User: Which surface of the target does this nanobody cover? The target is the ribonuclease P protein component from Eubacteriales.

Target sequence: MKKILTLKKNYEFRYVLNKGKVYYGNQIIVYINKNKKYTNILGIAINTKLGKAVRRNRVKRLIRENYRIINKDIEQGYNIVFLWNKNINIKQANYFEIKKDMKNIFKRAKLM

Starting nanobody: QVQLQESGGGLVQAGGSLRLSCAASGRTSSINAMGWFRQAPGKEREFVAAIFSEDGSTYDADSVKGRFAISRDNAKNTVYLQMNSLKPEDTAVYYCAATSSESFRLISSDFDYWGQGTQVTVSS

Advisor: It mainly covers the target's helix from N10 to K19, along with strand residues Y31 and L83. The binder's CDR2 surrounds target R14, while CDR3 lies against the helix and reaches the strands. Every structure and effect described here is computed, not measured. Numbering is sequential along each chain and follows no antibody scheme.

User: Would you expect E54D+D112T in the binder to destabilise the complex?

Advisor: No, predicted stability stays about the same, so the starting design remains the parent sequence. The shorter D54 keeps the salt bridge to target R14 but loses the hydrogen bond to N10, and position 112 loses a glancing contact with target K49. Neither lost contact seems essential.

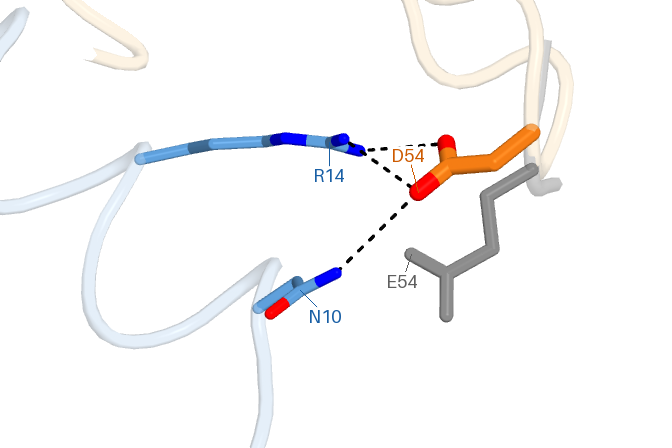
E54D beside target N10 and R14, with the old side chain gray, the new one orange and target residues blue. Dashes in these pictures mark polar contacts in a single prediction; the text counts only contacts that most of the models share.

User: After F52W+E54G, does the binder bind more or less avidly?

Advisor: Far less avidly, by prediction. In the parent sequence, F52 rests against target R14 and E54 bonds to R14 and N10; the mutant cannot be placed reliably. Tryptophan may crowd the site and glycine removes a negative charge, but their effects cannot be separated.

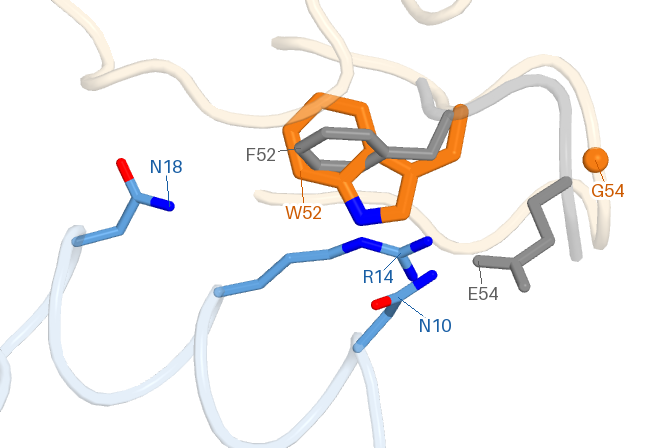
F52W+E54G overlaid on the parent's pose, with target N10, R14 and N18.

User: What does Y59F do to affinity?

Advisor: It leaves predicted affinity about the same and is not kept. Without its hydroxyl, this CDR2 ring still lies against target R14 and N18 and also meets Y15, suggesting the hydroxyl is dispensable.

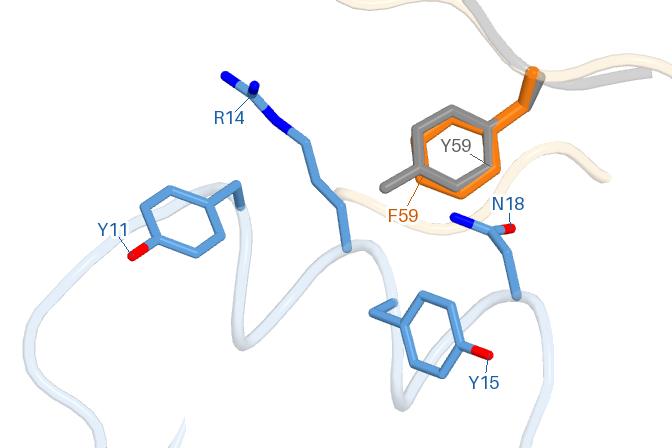
Y59F with target Y11, R14, Y15 and N18.

User: Is binding better after T99I, or not?

Advisor: Better, yes, as modelled, and this mutant becomes the parent sequence. Neither side chain at this CDR3 position makes lasting contact with the target, so direct contacts do not explain the gain. The more hydrophobic isoleucine might help settle the loop.

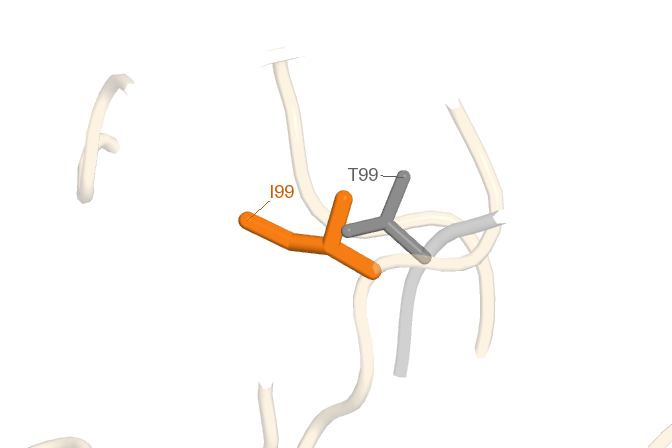
T99I, with no target residue near enough to draw.

User: Would you expect Y59F+D112R to destabilise the complex?

Advisor: Yes, the complex is predicted to be less stable. Binder F59 adds target R14 and Y15 to the N18 and K19 that Y59 touches in this parent, but binder R105 loses a hydrogen bond to target Y31. Since Y59F alone is neutral in the starting design, D112R is the likelier cause, though position 112 has no persistent contact before or after.

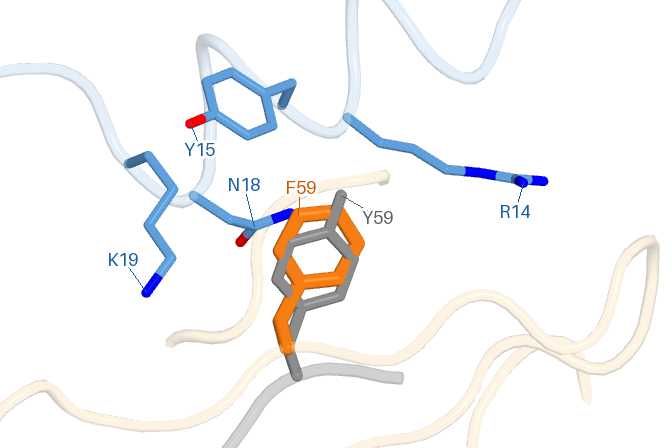
Y59F with target R14, Y15, N18 and K19.

User: After S57R+D112E, is binding more or less avid?

Advisor: Much less avid, the prediction suggests. Binder position 57 trades a faint contact with target R14 for packing against Y11, and E112 gains a salt bridge to target K49. The binder also shifts on the target, so the new salt bridge may come at the cost of overall fit.

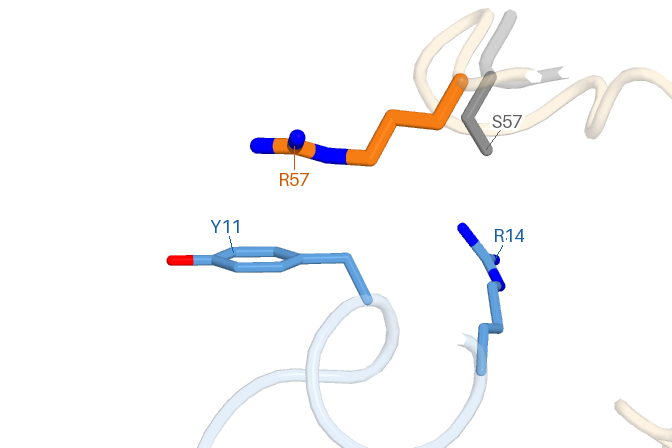
S57R with target Y11 and R14.

User: What does R105K do to affinity?

Advisor: It sharply reduces predicted affinity. R105 in CDR3 lies across target L17, Y31 and L83 and hydrogen-bonds to Y31, whereas the mutant has no dependable binding arrangement. Lysine preserves the charge, so arginine's reach and flat, hydrogen-bonding guanidinium group probably matter.

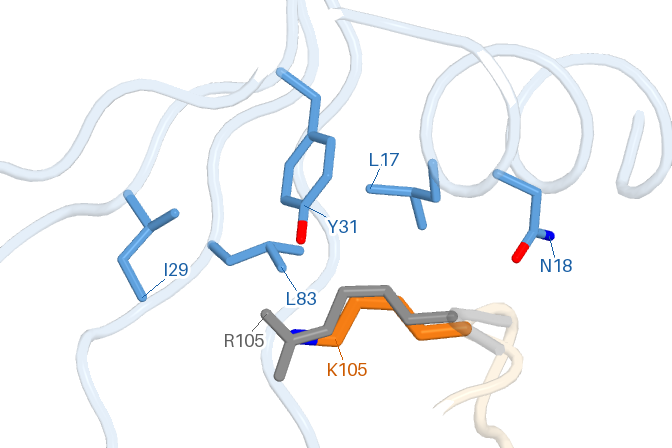
R105K with target L17, N18, I29, Y31 and L83.

User: Is binding better after S57R alone?

Advisor: Not better; predicted binding is about unchanged, and the parent sequence stays. Binder R57 again leaves target R14 for Y11. This points to D112E, at least alongside R57, as the source of the loss in S57R+D112E.

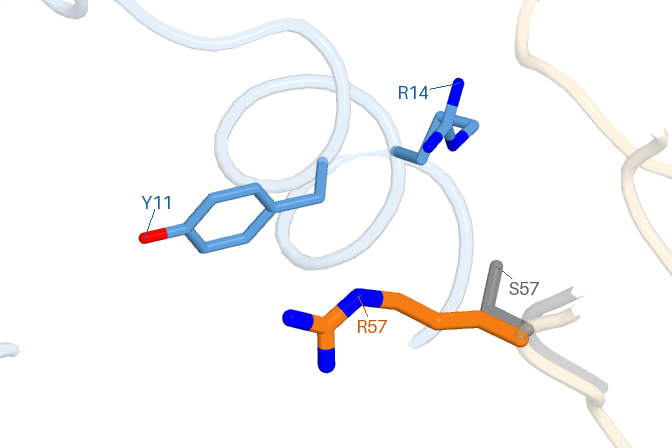
S57R as a single substitution, with target Y11 and R14.

User: Would you expect Y59R to destabilise the complex?

Advisor: Yes, severe destabilisation is predicted. Binder Y59 rests on target N18 and K19, while the mutant finds no convincing fit. Phenylalanine is tolerated here, so the likely problems are losing the aromatic ring and bringing positive charge near target K19 and R14.

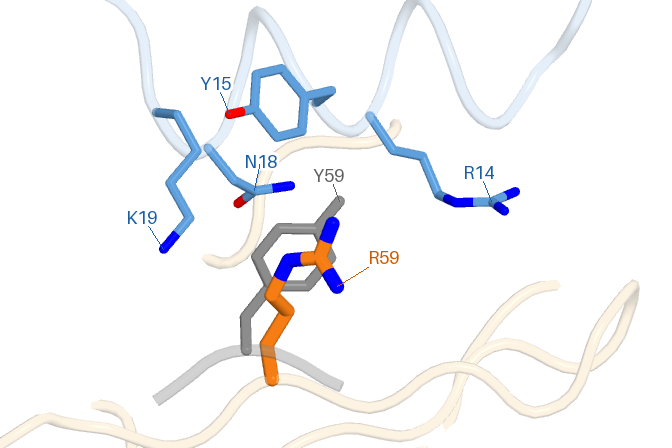
Y59R with target R14, Y15, N18 and K19.

User: After F52A+Y59F, does the binder hold on more or less avidly?

Advisor: Far less avidly, as computed. Its placement becomes uncertain, where the parent has F52 against target R14 and Y59 against N18 and K19. Given the earlier tolerance of Y59F, suspicion falls on F52A: a methyl group cannot replace the broad ring beside that arginine.

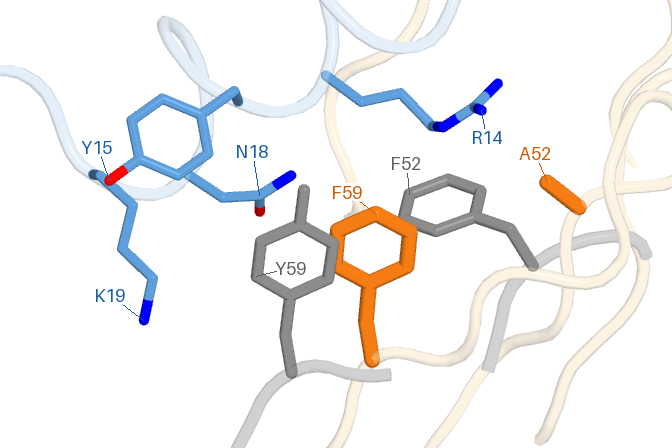
F52A+Y59F with target R14, Y15, N18 and K19.

User: What does R105V do to affinity?

Advisor: It greatly lowers expected affinity, leaving no well-defined complex. Short, branched valine probably cannot span target L17, Y31 and L83 as arginine does, and its side chain cannot hydrogen-bond to Y31. Hydrophobicity alone seems no more sufficient than lysine's charge.

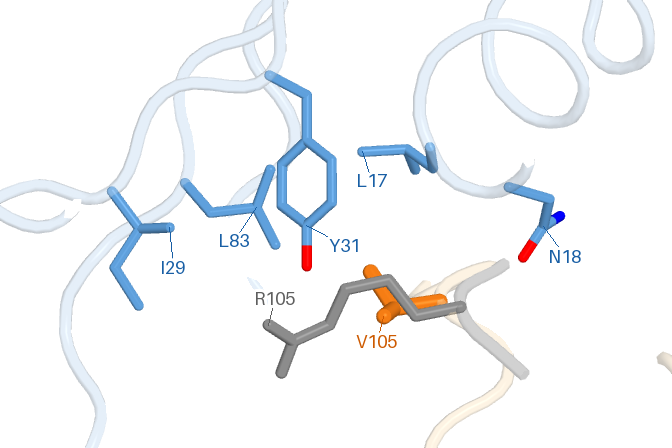
R105V with target L17, N18, I29, Y31 and L83.

User: Is binding better after N32D+S57Q, or not?

Advisor: Better, according to the prediction, and both substitutions join T99I in the parent sequence. Where S57 only grazes target R14, Q57 hydrogen-bonds to it and packs against both R14 and Y11. A long, neutral amide may suit that positive neighbour better than arginine does. Binder S101 also gains a backbone hydrogen bond to target N47 and contact with K49. Position 32 in CDR1 has no sustained target contact either way, but an indirect contribution cannot be excluded.

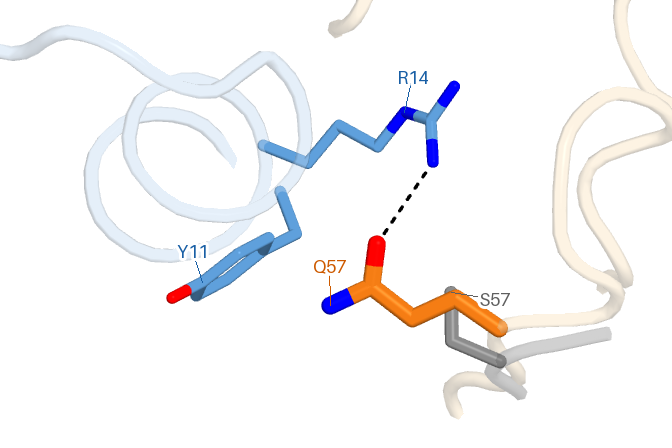
S57Q with target Y11 and R14.

User: Would you expect E54H+F104K to destabilise the complex?

Advisor: Yes, the modelled complex is far less stable, with no trustworthy orientation. In the parent sequence, E54 bonds to target N10 and R14, and F104 nestles among target N10, F13, R14 and L17, with a backbone hydrogen bond to N18. Losing the acid or replacing the ring with a positive charge beside R14 could each be responsible.

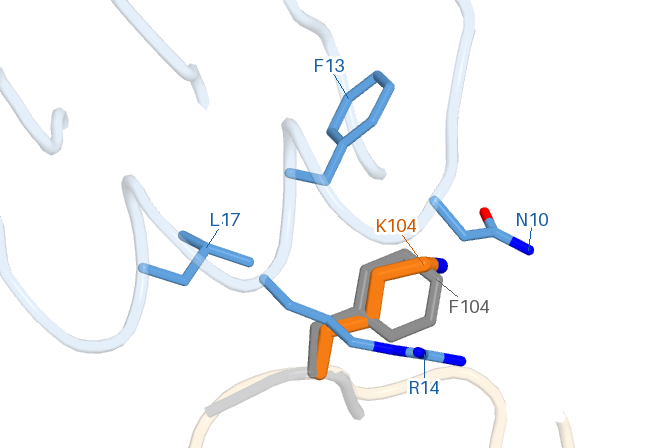
F104K with target N10, F13, R14 and L17.

User: After Y59F+E102H, is binding more or less avid?

Advisor: More avid, by prediction, so this mutant becomes the parent sequence. Binder F59 swaps tyrosine's hydrogen bond to the target Y15 backbone for packing against Y15, while keeping R14, N18 and K19. Binder Q57 gains a hydrogen bond to the target Y11 backbone. In CDR3, position 102 loses its slight touch on target T48, and S101 leaves K49. Y59F brings no gain in earlier mutants, so E102H or the changed background may matter, but neither substitution can take sole credit.

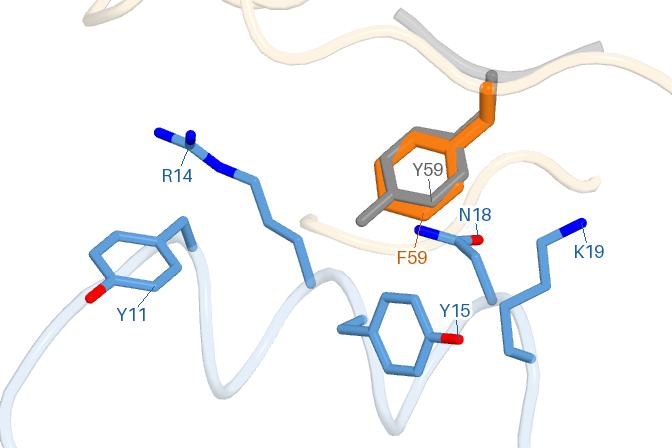
Y59F with target Y11, R14, Y15, N18 and K19.

User: What does L106S do to affinity?

Advisor: It cuts predicted affinity steeply. Binder L106 packs against target N18 and makes a backbone hydrogen bond to it; the mutant has no reliable placement. Serine could in principle keep a backbone bond, so leucine's bulk probably supports this part of CDR3.

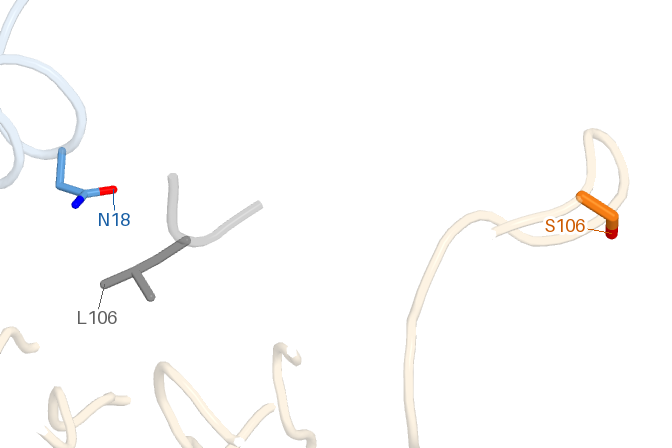
L106S overlaid on the parent's pose, with target N18.

User: Is binding better after D55V, or not?

Advisor: No, it is predicted to be far worse. Binder D55 forms a salt bridge with target R14, which valine merely brushes. The negative charge appears important even with E54 next door.

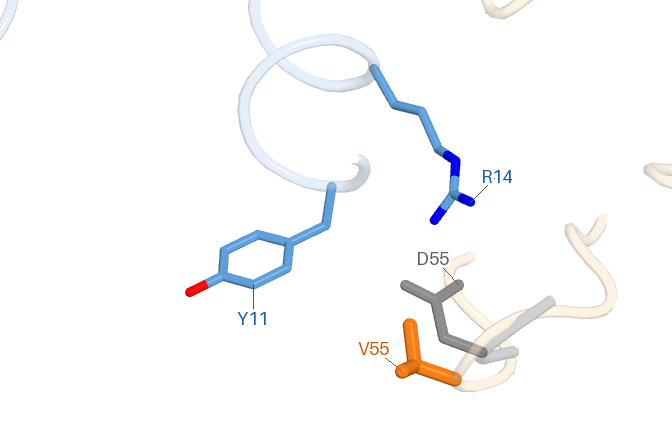
D55V with target Y11 and R14.

User: Which design comes out best overall?

Advisor: The one carrying N32D+S57Q+Y59F+T99I+E102H. It is predicted to bind far better than the starting nanobody, with a confidently modelled interface.

Its sequence: QVQLQESGGGLVQAGGSLRLSCAASGRTSSIDAMGWFRQAPGKEREFVAAIFSEDGQTFDADSVKGRFAISRDNAKNTVYLQMNSLKPEDTAVYYCAAISSHSFRLISSDFDYWGQGTQVTVSS

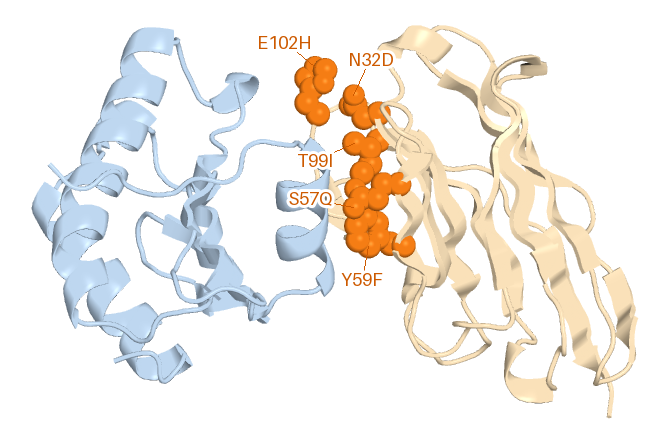
The whole final complex, with the target pale blue, the binder pale orange and side chains that differ from the start as orange spheres.

User: What does this target want from a binder?

Advisor: The predictions favour surrounding target R14 with rings and acids: phenylalanine at binder positions 52 and 104, glutamate or aspartate at 54, and aspartate at 55. The evidence for 52, 54 and 104 comes only from paired substitutions. They also favour an aromatic ring at 59, arginine at 105 to span target L17, Y31 and L83, and leucine at 106 against target N18. Isoleucine at 99 helps without direct contact, while Q57 with D32, and F59 with H102, are favoured as pairs.

They argue against removing the acids near target R14, shrinking the packing side chains, placing positive charge at binder 59 or 104, or treating lysine as equivalent to R105. Substitutions at binder 112 bring no predicted benefit in any pairing tried, even when they add a salt bridge.